Side-chain choices in a minibinder for a MarR family regulator

The site on this MarR family transcriptional regulator from Paenibacillaceae poses a problem of mixed chemistry. Its helices present aromatic and aliphatic side chains right beside arginines and carboxylates, so a binder has to cover greasy surface while leaving charged groups either paired or in water.

The target sequence is: MEVGGNPTARKLIEAFDRFRKSDWRKPSIDGHRPSELRVLFHIQRGTEKNGKGMTVSEISSKLEVTSPTVTQLIKSLEAEGLVERRNDLEDRRVVRVRLTEEGNRLSKRATEAFYSNFTGLYAHLGEEQSAQLADLLGKVYEYLEEKHRQDKLQR

The starting binder, an 86-residue miniprotein with four helices, is: GKLSPEEMKLFEALLELPPIVAALDSPDPDDFDRFRDFRNAVLGRDKRAISKFYEEYDDVDPDSDIGDIGFIAAQLFFIYDEANDD

Every structure and binding change here is a computed prediction, not a measurement. Each design is built on, and compared with, the best so far, called the incumbent. Substitutions are always in the binder, and the partners they contact are the target's.

The first design, Val21→Leu, is predicted to bind better and becomes the incumbent. On binder helix 1, valine rests against target Arg20, whereas leucine reaches Phe16. The longer aliphatic side chain probably finds a better partner in that aromatic ring. Other contacts shift as well, with binder Ser51 gaining a hydrogen bond to target Arg38.

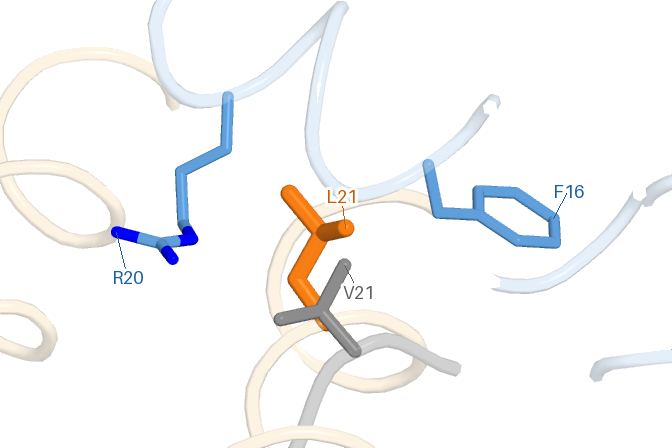
Val21→Leu is shown with the old side chain in gray, the new one in orange, and target Phe16 and Arg20 in blue. Dashes in these pictures mark polar contacts in a single prediction; a bond that most other predictions lack is treated as absent in the text.

With Glu6→Ala/Ile72→Phe/Ile79→Val, predicted affinity is about the same, and the incumbent stays. Ala6 keeps its contact with target Tyr122 while removing a negative charge near Glu127. On helix 4, position 72 trades target Arg20 for Phe19, and Val79 adds Tyr115 and Phe118 to the existing Phe114 contact. These look like useful changes, so the contacts do not explain the tie.

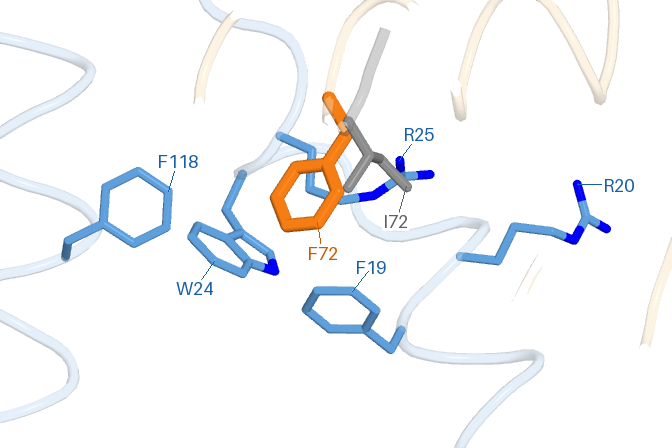
Ile72→Phe is shown among target Phe19, Arg20, Trp24, Arg25 and Phe118.

Phe32→Asn/Phe71→Asp is disfavored by the calculation and is dropped. Phe32, on helix 2, lies across target Tyr141, Leu144, Glu145 and His148, while asparagine only grazes His148. On helix 4, Asp71 forms a salt bridge with target Arg25 but gives up the ring's packing against Ile29 and Pro34. Lost nonpolar contact is the likely cost, though it cannot be assigned to either position alone.

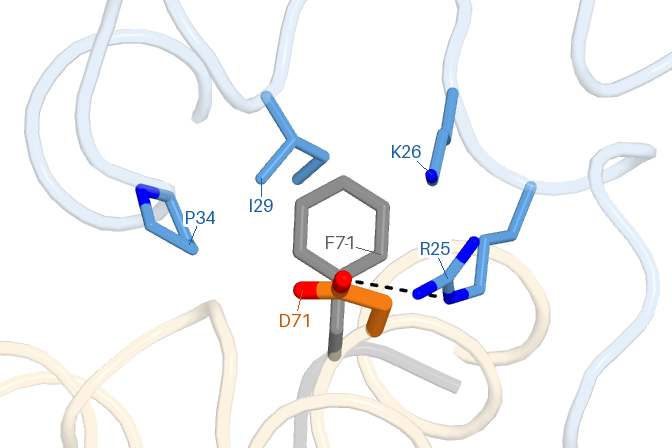
Phe71→Asp appears beside target Arg25, Lys26, Ile29 and Pro34.

For Glu6→Ala/Leu10→Arg/Ile50→Gly, predicted affinity decreases sharply, and the design is discarded. It cannot be placed reliably on the target, so only the old contacts offer clues. Leu10, on helix 1, sits among target Phe118, Tyr122, Ser130 and Leu133, a largely nonpolar pocket that may not tolerate a charge. Ile50 hardly reaches the target, but glycine there could destabilize helix 3. Ala6 is a less likely cause, having already appeared in a neutral design.

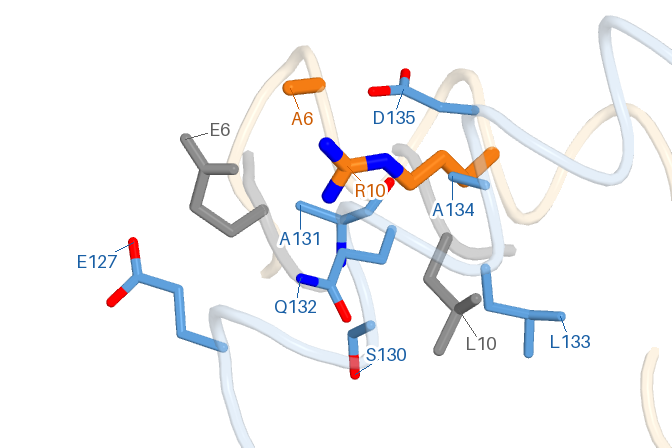
Leu10→Arg and Glu6→Ala are shown with the variant overlaid on the earlier design's pose, near target Glu127, Ser130, Leu133 and Ala134.

Leu10→Phe leaves predicted affinity essentially unchanged and is not kept. The ring retains target Tyr122, Ser130 and Leu133, and meets Leu121 and Leu125 in place of Phe118. The pocket seems to accept a larger hydrophobic group without rewarding it.

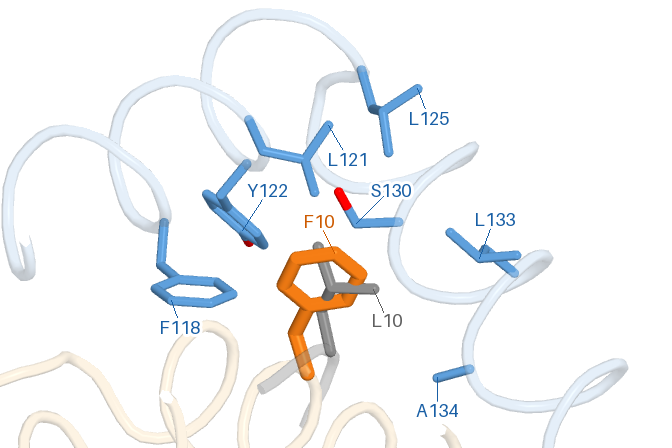
Leu10→Phe is drawn with target residues including Phe118, Leu121, Tyr122, Leu125 and Leu133.

Glu55→Lys is neither favored nor disfavored, so the incumbent stands. This helix 3 glutamate only brushes target Val65 and Thr69, and lysine makes no consistent contact. The position is probably too peripheral for its charge to matter.

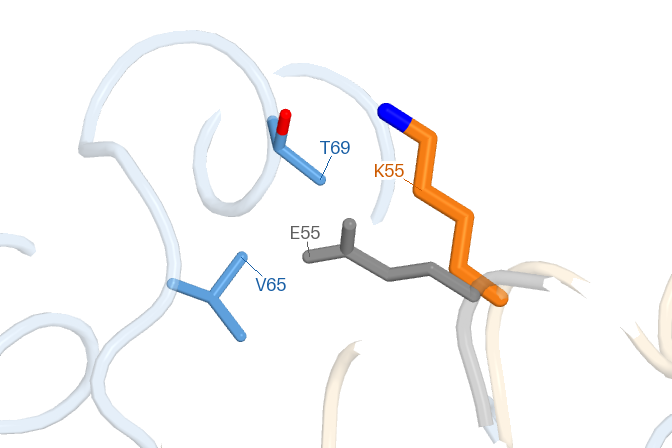
Glu55→Lys is shown with target Val65 and Thr69.

Lys2→Arg/Gln75→Lys is predicted to bind about as well as the incumbent and is set aside. Near the binder's N terminus, position 2 exchanges a backbone hydrogen bond to target Tyr115 for packing against it. On helix 4, Lys75 keeps target Phe114, adds Trp24 and donates a hydrogen bond to the backbone of Asp23. The cost of partly burying a charge might offset those additions.

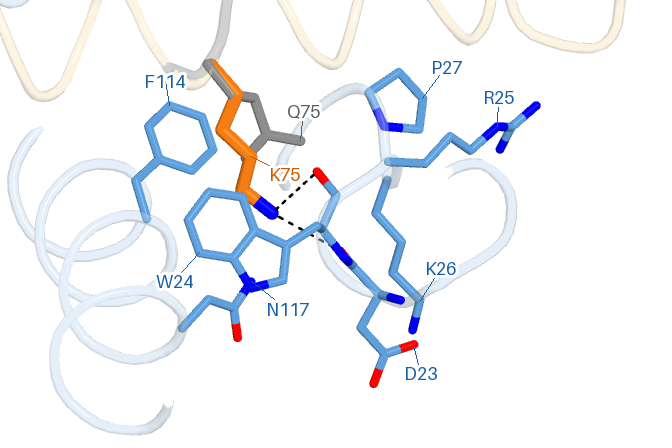
Gln75→Lys appears near target Asp23, Trp24, Phe114 and Asn117.

With Leu24→Tyr/Tyr57→Met, predicted affinity increases, and both substitutions join Leu21 in the incumbent. Leu24, on helix 1, touches only target Phe16, whereas tyrosine spans Phe16 and Leu144, linking nonpolar surfaces on separate target helices. On helix 3, Tyr57 has no lasting contact and methionine just reaches target Pro34. The bridging ring is an attractive explanation, but neither substitution is tested alone.

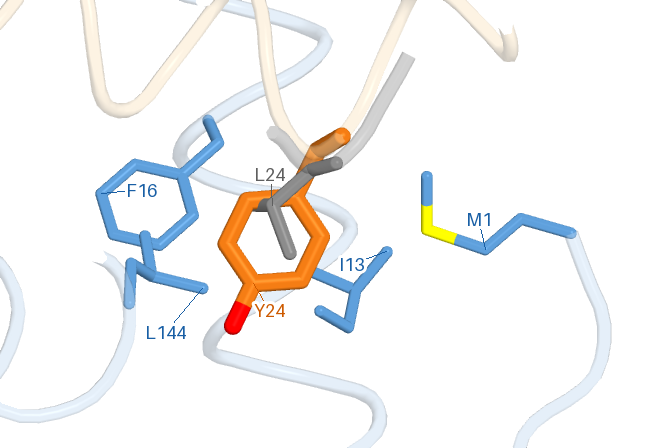
Leu24→Tyr is shown with target Met1, Ile13, Phe16 and Leu144.

Asp68→Arg makes no appreciable difference to predicted affinity, and aspartate stays. This helix 4 residue forms salt bridges with target Arg20 and Arg25, while arginine lies against Arg25 despite their like charges. Those bridges may be worth little, as is common for exposed ion pairs, or a new one between binder Glu82 and target Arg45 may compensate.

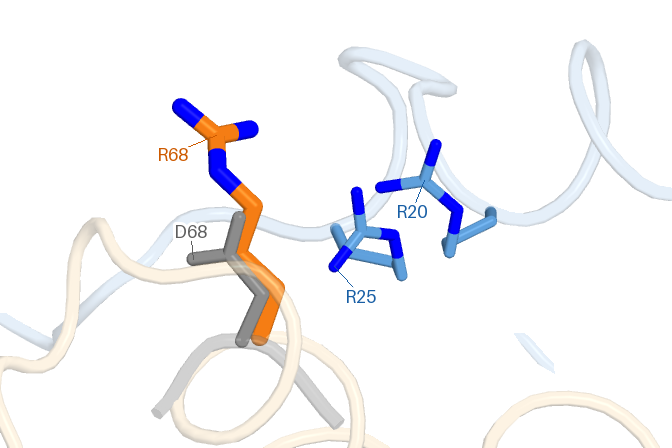
Asp68→Arg is drawn beside target Arg20 and Arg25.

Asp58→Tyr is predicted to bind worse and is not adopted. From helix 3, the aspartate hydrogen bonds to both the backbone and the side chain of target Ser35. Tyrosine stays against Arg33, with a backbone hydrogen bond to it, but loses Ser35. Since this is a lone substitution, it suggests that a compact hydrogen bond acceptor suits the spot better than a bulky ring.

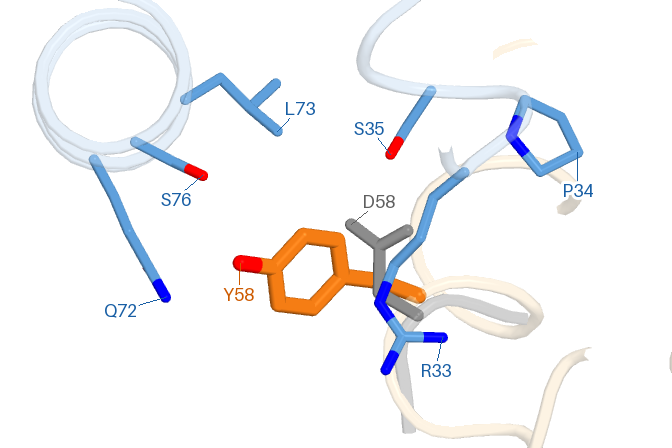
Asp58→Tyr appears with target residues including Arg33, Pro34 and Ser35.

For Leu76→Tyr/Phe78→Arg/Glu82→Asp, predicted affinity decreases, leaving the incumbent in place. All three lie on helix 4. Position 76 loses its faint contact with target Trp24, and position 82 swaps a hydrogen bond to Tyr115 for a salt bridge with Arg45. Phe78 packs against target Phe41 and Thr111, while arginine keeps Phe41 and hydrogen bonds to Ser107 and Thr111. The new polar contacts may be a poor exchange for an aromatic ring, although any of the three could contribute.

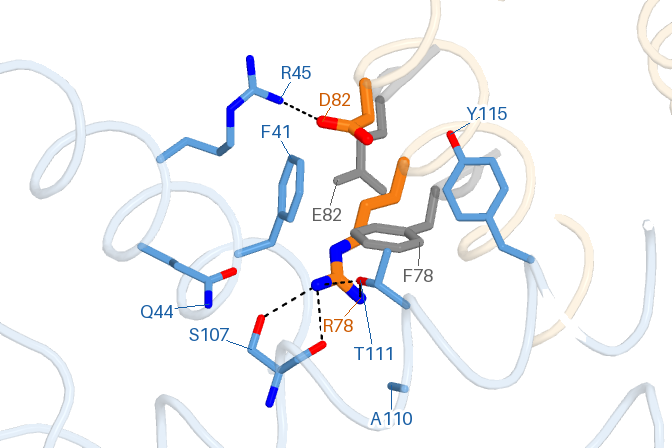
Phe78→Arg and Glu82→Asp are shown near target Phe41, Arg45, Ser107, Thr111 and Tyr115.

Ser51→Trp/Tyr54→Trp/Ile79→Val is disfavored by the calculation and goes no further. On helix 3, Ser51 hydrogen bonds to target Arg38 and the backbone of Leu63. Tryptophan replaces those bonds with broad packing that extends to Val39, Val65 and Leu73. Trp54 keeps the tyrosine's partners, and Val79 again adds target Phe118. The extra bulk may fail to repay the lost hydrogen bonds, or may nudge the binder out of position, since its Tyr24 also loses target Phe16.

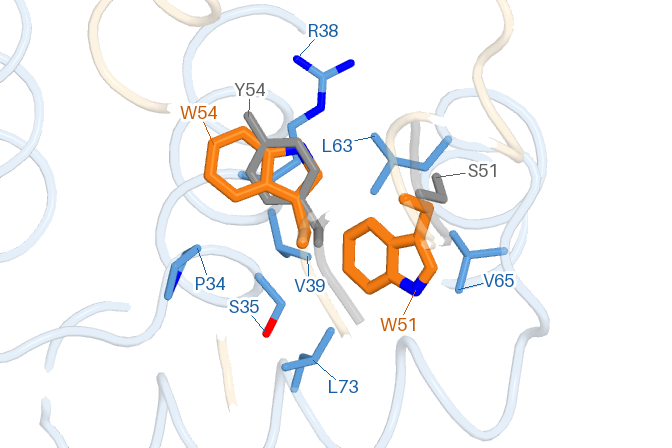
Ser51→Trp and Tyr54→Trp are drawn among target Pro34, Ser35, Arg38, Val39, Leu63, Val65 and Leu73.

Phe11→Leu/Asp25→Phe/Phe77→Glu is favored by the calculation, and all three substitutions enter the incumbent. On helix 1, Asp25 forms a salt bridge with target Arg20 but also sits near the like charge of Asp17. Phenylalanine packs against both and reaches Phe16, plausibly relieving repulsion while extending the nonpolar patch. Leu11 keeps target Phe118, and position 77 only skims Arg38 before and after. Position 25 changes its contacts most, but its share of the gain is not isolated.

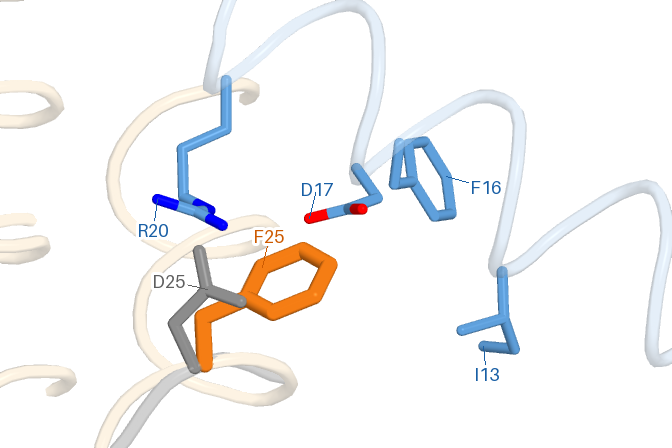
Asp25→Phe is shown with target Ile13, Phe16, Asp17 and Arg20.

With Leu10→Ala, predicted affinity holds roughly level, and leucine is retained. Alanine still touches target Phe118 and Tyr122 but no longer reaches Ser130 or Leu133. Taken with the phenylalanine result, this suggests that size matters little here among the nonpolar side chains tried.

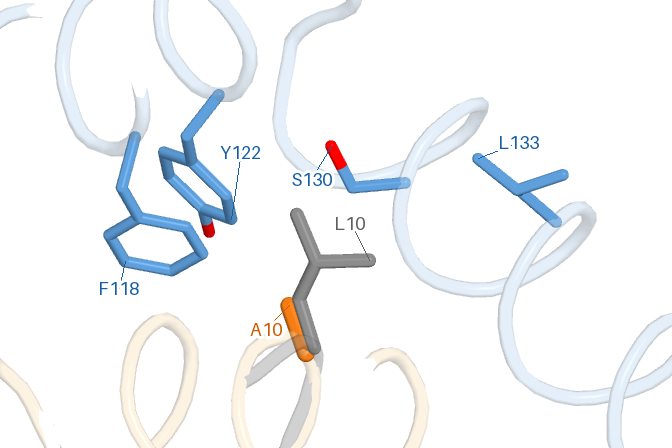
Leu10→Ala appears with target Phe118, Tyr122, Ser130 and Leu133.

Glu6→Ala/Asp33→Glu/Glu82→Leu is predicted to bind much like the incumbent and does not replace it. Ala6 keeps its packing while shedding the charge near target Glu127. On helix 2, Glu33 preserves the hydrogen bond to target His148 and the salt bridge with Lys152. Leu82 gives up a salt bridge with target Arg45 and makes only marginal contact. The effects may each be small, or they may cancel.

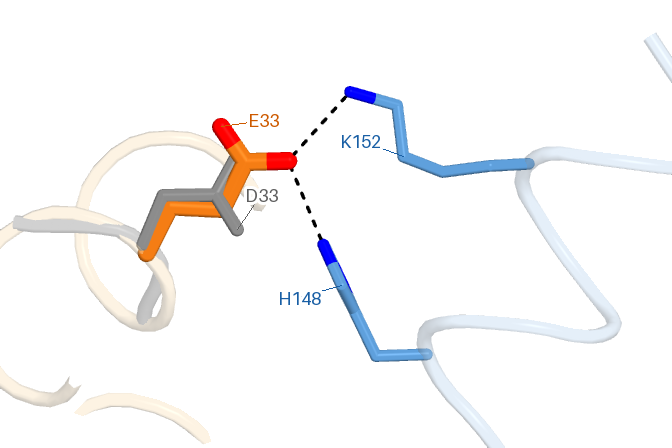
Asp33→Glu is drawn beside target His148 and Lys152.

The best design overall carries Phe11→Leu/Val21→Leu/Leu24→Tyr/Asp25→Phe/Tyr57→Met/Phe77→Glu. It is predicted to bind far better than the start, and its interface is modelled with confidence.

Its sequence is: GKLSPEEMKLLEALLELPPILAAYFSPDPDDFDRFRDFRNAVLGRDKRAISKFYEEMDDVDPDSDIGDIGFIAAQLEFIYDEANDD

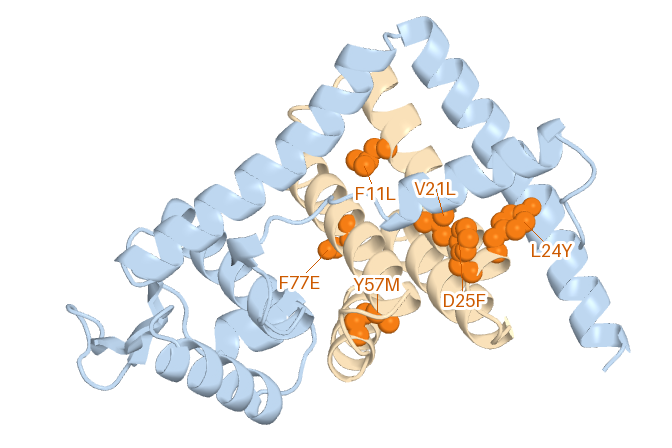
The whole final complex is shown with the target in pale blue, the binder in pale orange, and side chains that differ from the start as orange spheres.

For this target, the predictions favor a long nonpolar face on binder helix 1, running from target Phe118 and Tyr122 to Phe16 and Leu144. Every improved design places a larger side chain against target Phe16: leucine at binder position 21, the only gain shown in isolation, and aromatic rings at 24 and 25. Position 10 accepts alanine, leucine or phenylalanine. The predictions also favor keeping binder Phe32, Phe71 and Phe78, although that evidence comes from combined substitutions.

On helix 3, they favor small polar side chains, with Asp58 bonding to target Ser35 and, less certainly, Ser51 to Arg38 and the Leu63 backbone. Charge reversal at binder 55 or 68 makes little predicted difference. The changes to avoid are bulky rings in place of those small hydrogen bonding residues, polar replacements for the packed phenylalanines, and arginine at 10 combined with glycine at 50. An added salt bridge or a wider contact patch does not by itself raise predicted affinity.